Scientist: The target is a DUF6471 domain-containing protein from Paraburkholderia.

Its sequence: MSDNDTPWTSLASRVVRVVLARQDTGYSQLLDSLTSLGVKETERSLASRVSRGRIKASVFLQIMAATNARIPERWHGAMILPGSWDDRVKGIVTAELARHPLVSMEDVAQRMIRIGAELSEKTLTVHLIEGTLSLPELLQFLVVMASTSLEYYVDYEVLVAAAQTYSTCLLK

The starting minibinder: NPEYDRIQRRIRTLEFLIAVIRNIIAKLKANGSGAARAGVRKLQRILERFLRALRQQRRLAAQFQ

Computed backbone of the complex, before any changes:
Amino acid sequence: MSDNDTPWTSLASRVVRVVLARQDTGYSQLLDSLTSLGVKETERSLASRVSRGRIKASVFLQIMAATNARIPERWHGAMILPGSWDDRVKGIVTAELARHPLVSMEDVAQRMIRIGAELSEKTLTVHLIEGTLSLPELLQFLVVMASTSLEYYVDYEVLVAAAQTYSTCLLK
Amino acid sequence: NPEYDRIQRRIRTLEFLIAVIRNIIAKLKANGSGAARAGVRKLQRILERFLRALRQQRRLAAQFQ
Repeated sequence: MSDNDTPWTSLASRVVRVVLARQDTGYSQLLDSLTSLGVKETERSLASRVSRGRIKASVFLQIMAATNARIPERWHGAMILPGSWDDRVKGIVTAELARHPLVSMEDVAQRMIRIGAELSEKTLTVHLIEGTLSLPELLQFLVVMASTSLEYYVDYEVLVAAAQTYSTCLLK
Repeated sequence: NPEYDRIQRRIRTLEFLIAVIRNIIAKLKANGSGAARAGVRKLQRILERFLRALRQQRRLAAQFQ
């Protein structure tokens, strides 16, 4: 578990809390629902990871499913897939990249690093390929893809502003 | 050659995405539900876009060899 707090982990925490608030769901209720989806975790551990923004993108999708939260239109195909929740994240990455067929995974990873990703290009590329992105990394990915998919939960301008706090982010 | 290297990176990414989509389509076909069938049709259209892009990039790469 990374101990680094960043604008991205703060935004990830906010996104999850907005989902829970809109679905009027407390952590006890959420955990009951997640247990029925096969998640094995204590309430304290879940609340801690949400508070710190240290959750996987796959867990975020499980939270959305467990709370019957509104799913971004572009993600609908991925969310109905049978298989693991990592497979669903792979589907989301694929759906977002379908709008940019000439962009390579290495380009994506390099752009994510320029806006604050704290992992190597190789590690980020593995996360994109395997669907093992963290939620902060998913937010960075959406900015790199110029995607407003999560606009219902966080304004795209807020994501862009977080990206702009990094000294090399000069592109629109 | 930096242009050739960019084309090769695109090709690798497209090959990966095509493999992901094909695996997902196979899983949905095994499911058989109405939602799964609608998902297959949508993913097949995306697959065709990626296949077209892959063929184009492979043709471009061949011009360097």

Colleague: All structures and outcomes here are computed predictions, with no binding measurements behind them.

Scientist: The first design is R9S+R10L. In the binder's first helix, R9 rests against target E106, while R10 lies on target L102 and hydrogen-bonds to its backbone. What happens?

Colleague: The pair is predicted to be very harmful. The binder no longer has a reliable placement, so its new contacts are unknown. One or both arginines may anchor this end of the helix. The starting design remains the current lead.

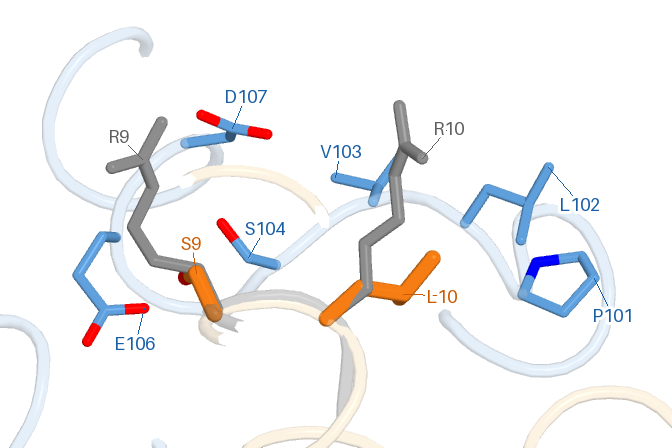
R9S+R10L laid onto the earlier pose, with old side chains in gray, new ones in orange, and target residues including L102 and E106 in blue. Dashes in these pictures mark polar contacts in a single prediction; only those that persist from model to model count as bonds in the text.

Scientist: What about F16Y+L43F? Binder F16 sits against target M105 and I129, and L43, in the second helix, grazes target L81.

Colleague: This is predicted to boost binding greatly, and it becomes the current lead. Y16 keeps those neighbors and adds a hydrogen bond to the I129 backbone, while F43 settles on target G77. Glycine leaves room for a ring to lie close, though either substitution could be responsible.

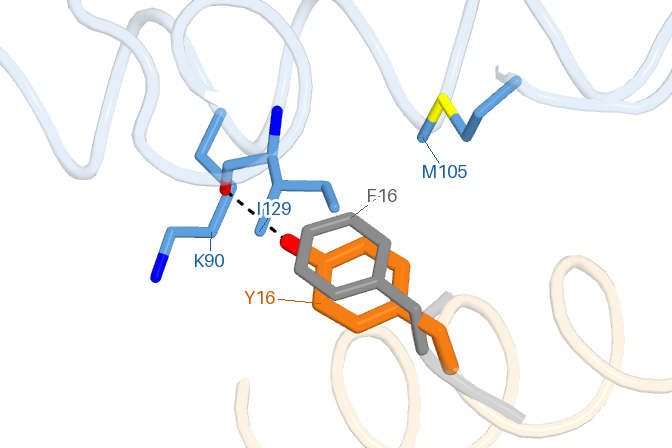
F16Y beside target K90, M105 and I129.

Scientist: Binder L17 contacts target T94 and L97. How does L17V fare?

Colleague: It is predicted to diminish binding, so leucine stays. Valine loses T94 and only brushes L97, probably because it is too short to fill the space.

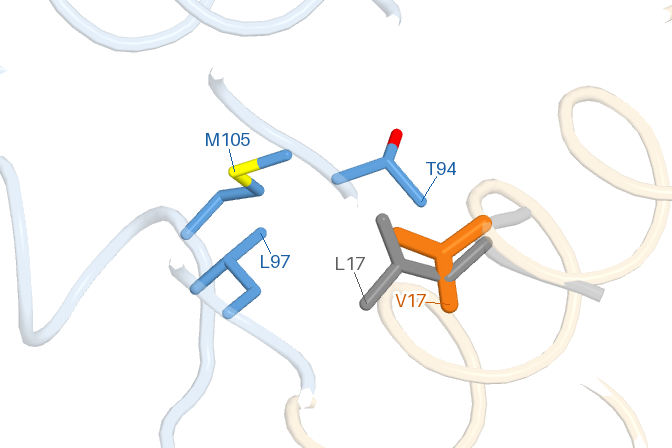
L17V with target T94, L97 and M105.

Scientist: And K42Q? The binder's lysine hydrogen-bonds to the backbone of target E73.

Colleague: That is predicted to be helpful and joins the current lead. Q42 bonds instead to the backbones of target R74 and G77. An amide can both donate and accept hydrogen bonds, which may suit this stretch of helix.

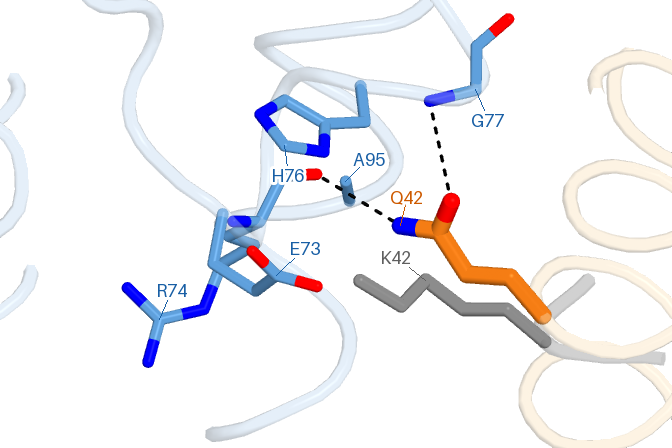
K42Q near target E73, R74 and G77.

Scientist: Next is A26R+R49I. Binder A26 has no consistent partner on the target, and R49 hydrogen-bonds to the backbone of target A98.

Colleague: Together they are predicted to diminish binding sharply, and neither is kept. R26 finds no partner either, while I49 trades the hydrogen bond for contact with target P101. Losing that bond or adding bulk and charge at 26 could be costly, but this design cannot separate the two.

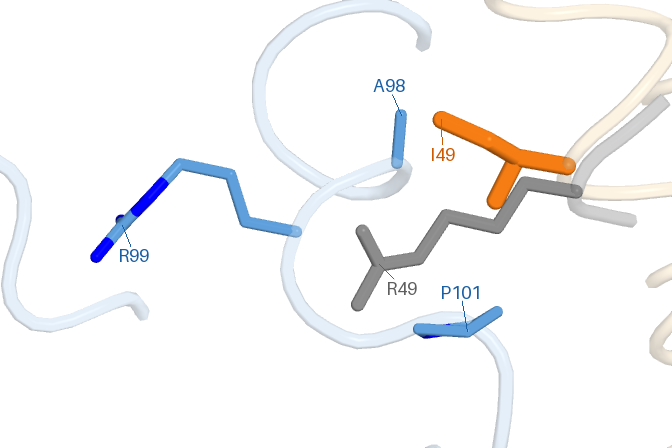
R49I alongside target A98, R99 and P101.

Scientist: What does Y16F+I24N do? Binder Y16 touches target M105 and I129 and bonds to the I129 backbone, while I24 leans on target L81.

Colleague: It is predicted to be harmless but brings no gain, so the current lead stands. F16 keeps the packing without the hydrogen bond, and N24 still meets L81. Elsewhere, binder T13 picks up M105, and binder Q42 shifts a bond from target R74 to E73. The tyrosine hydroxyl appears dispensable.

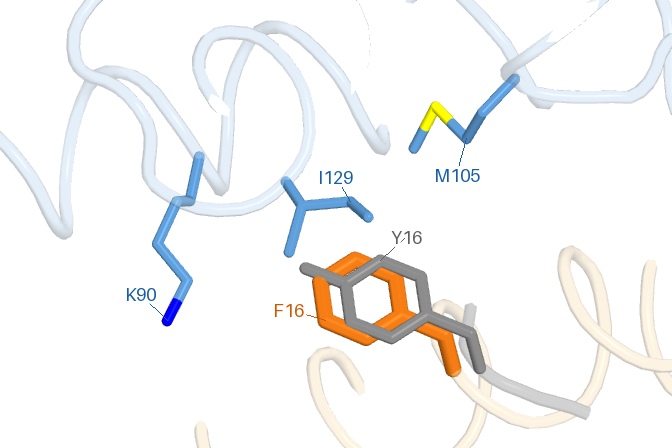
Y16F with target K90, M105 and I129.

Scientist: Then Y16H+I21S changes that same tyrosine, along with binder I21, which presses against target T94.

Colleague: This pair is predicted to boost binding and is carried forward. H16 holds only I129, and S21 scarcely reaches T94, yet binder T13 gains packing on target M105, as does binder F50 on T94. Smaller side chains may let the helices settle differently, though neither substitution can be credited alone.

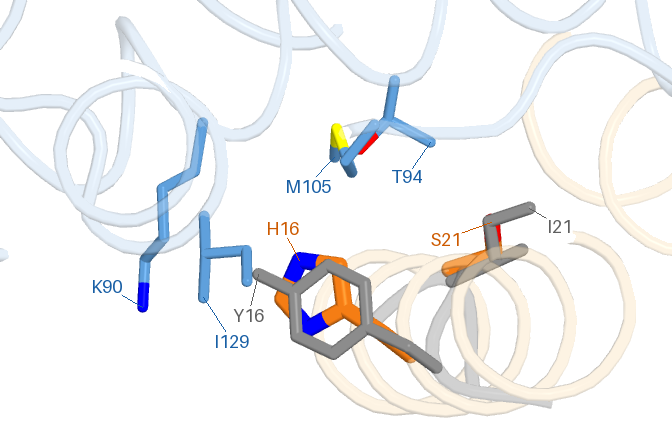
Y16H+I21S near target T94, M105 and I129.

Scientist: How about R9N+H16F? In the current lead, R9 lies against target E106 and H16 against target I129.

Colleague: Predicted binding is about the same, and the pair is not adopted. N9 still contacts E106, F16 spans target M105 and I129, and binder V20 reaches target T94. Position 16 seems to accept various rings that cover I129.

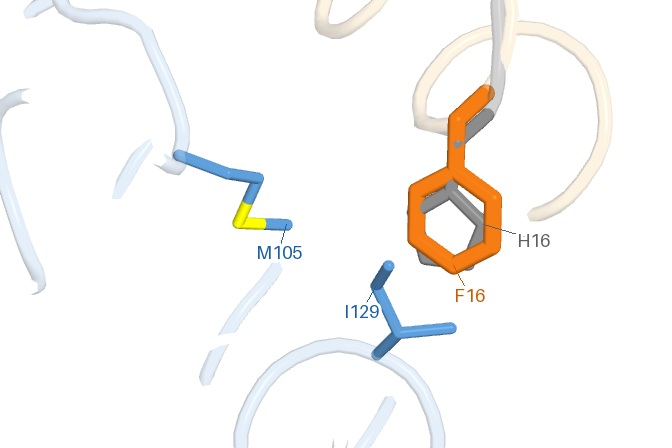
H16F next to target M105 and I129.

Scientist: Now R10I+L28M. Binder R10 has its packing and backbone bond at target L102, and L28, far along the helix, covers target I80 and L81.

Colleague: The prediction is that this is very harmful, so it is dropped. I10 now sits by target I80 and P82, M28 by target S104, and binder F50 leaves target P101. The helix has effectively turned end for end. Isoleucine cannot make arginine's side-chain hydrogen bond, which may help set the orientation, although L28M could contribute.

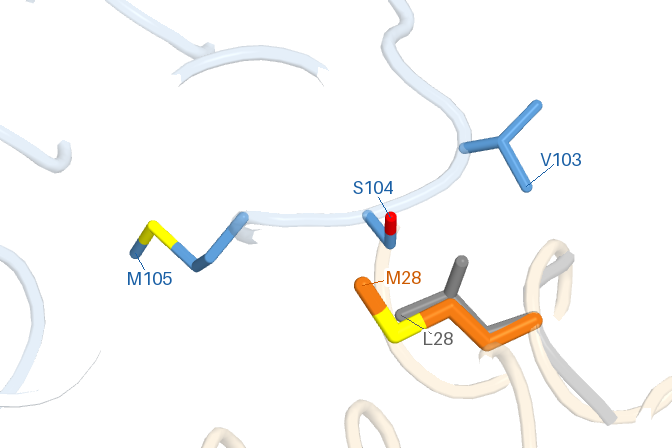
L28M, with the old binder laid onto the new pose, near target V103, S104 and M105.

Scientist: What of G39N+F43N? Binder G39 just skims target G77, and F43 rests on target G77 and T94.

Colleague: These are predicted to diminish binding severely and are left behind. No dependable bound arrangement emerges. Asparagine at 43 gives up a broad nonpolar face, and at 39 it may crowd a close approach between helices.

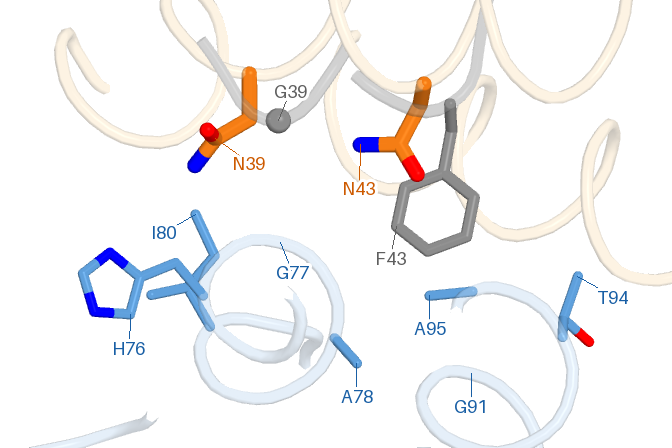
G39N+F43N laid onto the earlier pose, by target G77, I80 and T94.

Scientist: In L17I+L28A, binder L17 starts out on target T94 and L97, and L28 on target I80 and L81. What is the result?

Colleague: The design is predicted to be harmful, so both leucines stay. I17 retains its partners, but A28 loses I80. Binder K27, F50 and A53 also shed contacts, while R12, H16 and R49 gain some. Reduced nonpolar coverage at 28 or the different branching at 17 could be the cause.

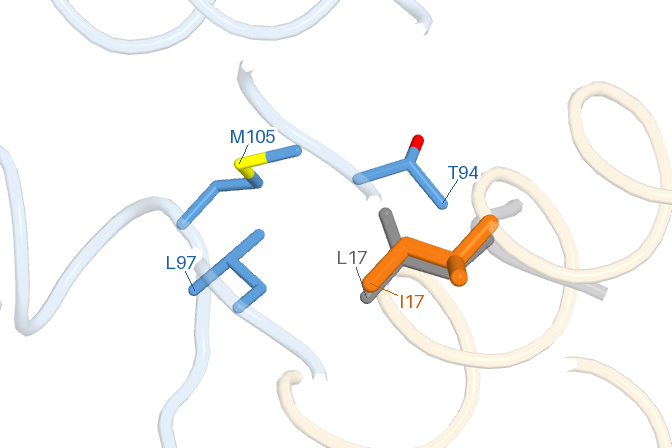
L17I among target T94, L97 and M105.

Scientist: And L17Y+A35E? That is the same leucine on T94 and L97, plus binder A35, which lightly touches target I80.

Colleague: They are predicted to be harmless, without displacing the current lead. Y17 spreads across target V93, T94, L97 and M105, E35 meets target H76, and binder F43 adds target G91. There appears to be room for a ring at 17, but the extra contacts yield no net advantage.

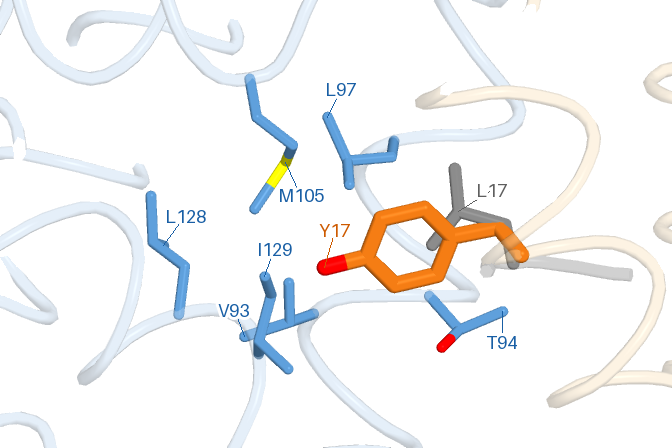
L17Y with target V93, T94, L97 and M105.

Scientist: Binder R9 lies along target E106. What does R9M do?

Colleague: It leaves predicted binding essentially unchanged, and arginine is retained. Methionine contacts E106 too, so the positive charge seems unnecessary. That makes R10L the likelier cause of the loss with R9S+R10L.

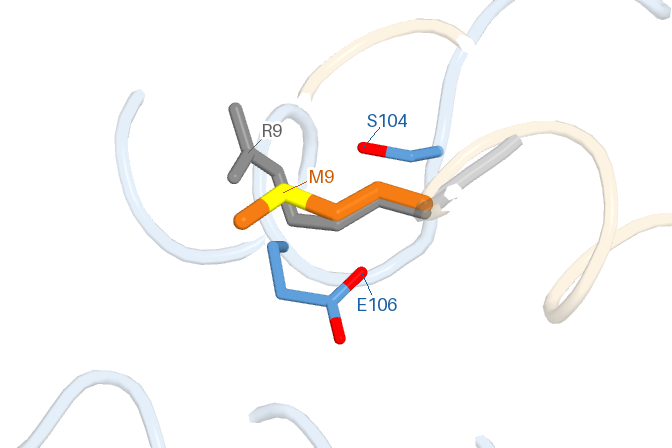
R9M beside target S104 and E106.

Scientist: What about R49I alone, replacing the binder arginine that bonds to the backbone of target A98?

Colleague: By itself it is predicted to be harmless, though it is not kept. I49 takes up target P101 as binder A53 lets go, and binder F43 gains target G91, perhaps offsetting the lost bond. The loss with A26R+R49I therefore points toward A26R or the combination, although the current lead has since changed and the contacts offer no explanation.

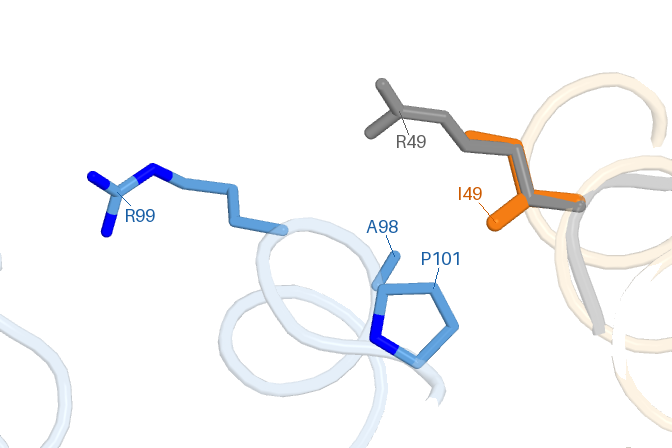
R49I near target A98, R99 and P101.

Scientist: Binder F50 stretches over target T94, L97, A98 and P101. How does F50L compare?

Colleague: The predicted effect is neutral, and F50 stays. Leucine keeps only A98, so the contacts don't explain why so little changes. A medium-sized nonpolar side chain may be enough.

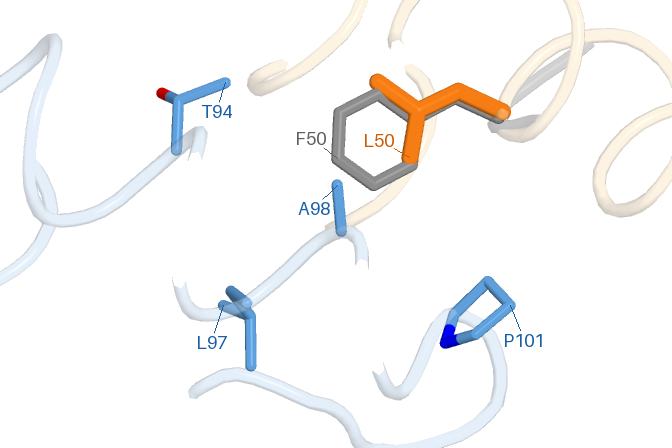
F50L with target T94, L97, A98 and P101.

Scientist: Take I24Y+F43H. Binder I24 touches target L81, and F43 covers target G77 and T94.

Colleague: Binding is predicted to diminish, so neither is adopted. Y24 keeps L81, reaches target G91 and hydrogen-bonds to the backbone of target D87. H43 lies on G77 and bonds to its backbone but loses T94, while binder R12 gains a salt bridge to target E106. The new polar contacts may not repay the cost of shedding water, or tyrosine may be too bulky.

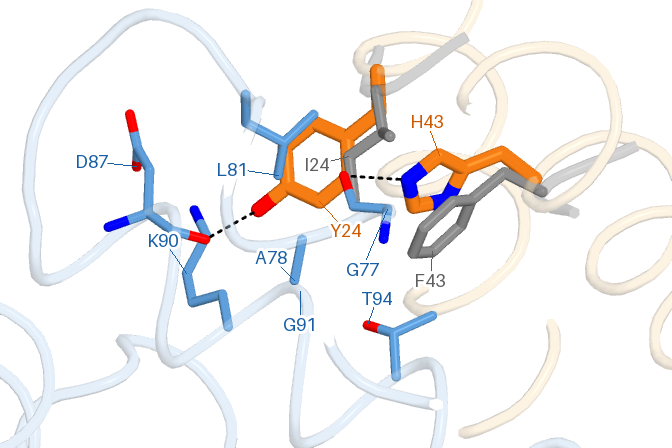
I24Y+F43H among target G77, L81, D87, G91 and T94.

Scientist: Binder N31 makes no lasting contact with the target. What happens with N31I?

Colleague: It is predicted to be harmless, and the current lead is unchanged. Isoleucine only grazes target I80 and P82, probably burying too little surface to matter.

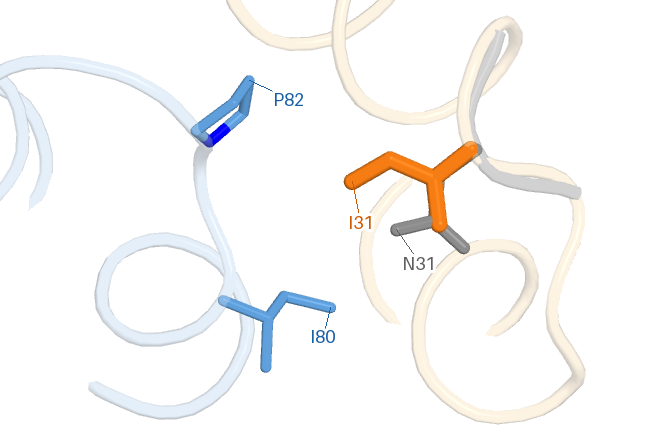
N31I by target I80 and P82.

Scientist: And Q42S, where the binder's glutamine bonds to the backbones of target R74 and G77?

Colleague: Predicted binding holds roughly level, and Q42 remains. Serine has no stable contact, and binder R49 loses its bond to target A98. Those bonds thus look optional, and K42Q may have helped mainly by removing a lysine near the positively charged R74.

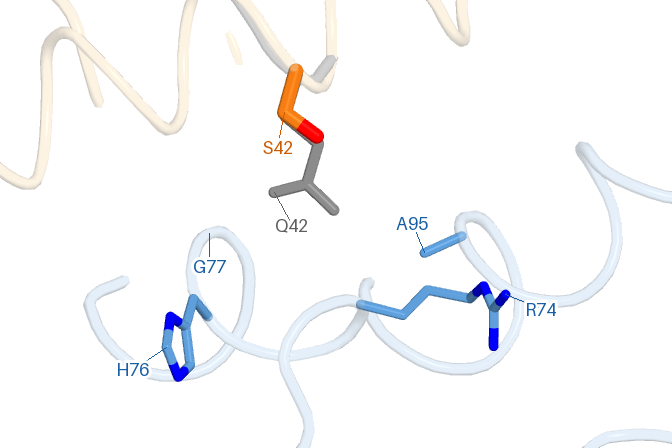
Q42S near target R74, H76 and G77.

Scientist: How does R6K+I24A fare? Binder R6 has no regular target contact, and I24 sits on target L81.

Colleague: This pair is predicted to be harmless and is not carried forward. K6 remains unengaged, and A24 still reaches L81. Binder K27 loses its salt bridge to target D87, while binder V20, Q42 and F43 pick up target T94, E73 and A78, respectively. Small adjustments may compensate for the shorter side chain.

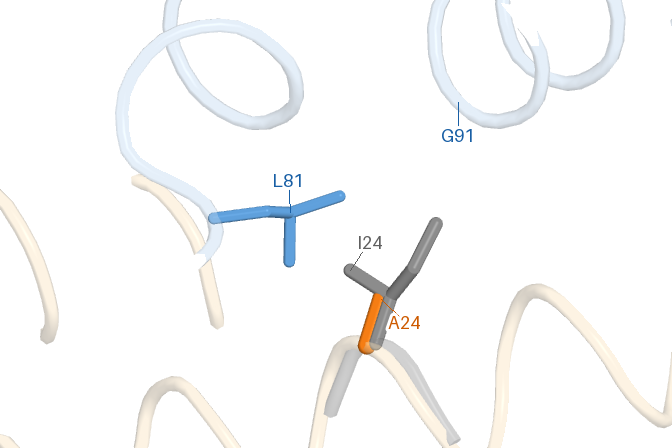
I24A beside target L81 and G91.

Scientist: Which design is best overall?

Colleague: The one carrying F16H+I21S+K42Q+L43F, which is predicted to bind far better than the start.

Its sequence: NPEYDRIQRRIRTLEHLIAVSRNIIAKLKANGSGAARAGVRQFQRILERFLRALRQQRRLAAQFQ

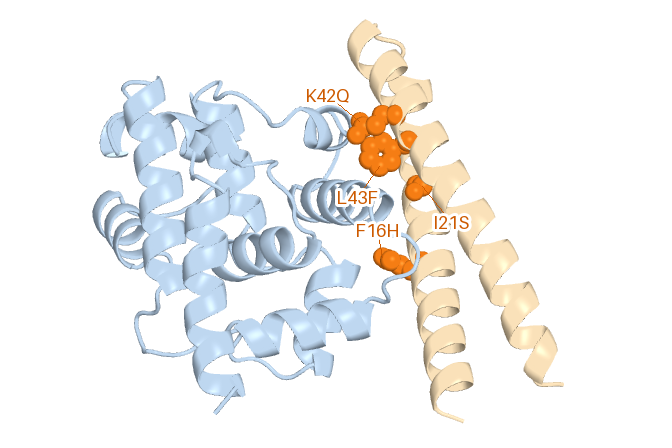
The whole final complex, with the target in pale blue, the binder in pale orange, and the side chains of F16H+I21S+K42Q+L43F as orange spheres.

Scientist: So what does this target want from a binder?

Colleague: The predictions favor nonpolar coverage of the target's helices, with a backbone hydrogen bond at the neighboring loop. That means binder R10 at target L102, phenylalanine at 43 over target G77 and T94, and leucine at 28 on target I80 and L81, though the evidence for each comes from paired substitutions. Binder position 17 favors a side chain long enough to reach target T94 and L97, such as leucine, and position 16 accepts several rings against target I129. Glutamine or serine suits binder position 42 better than lysine, while 9, 24, 31, 49 and 50 tolerate some variation.

The predictions argue against valine at 17 and, less directly, against removing R10, shrinking L28, placing arginine at 26, or putting polar side chains at 39 and 43. Extra contacts alone are a poor guide, since several designs gain them with no improvement in predicted binding.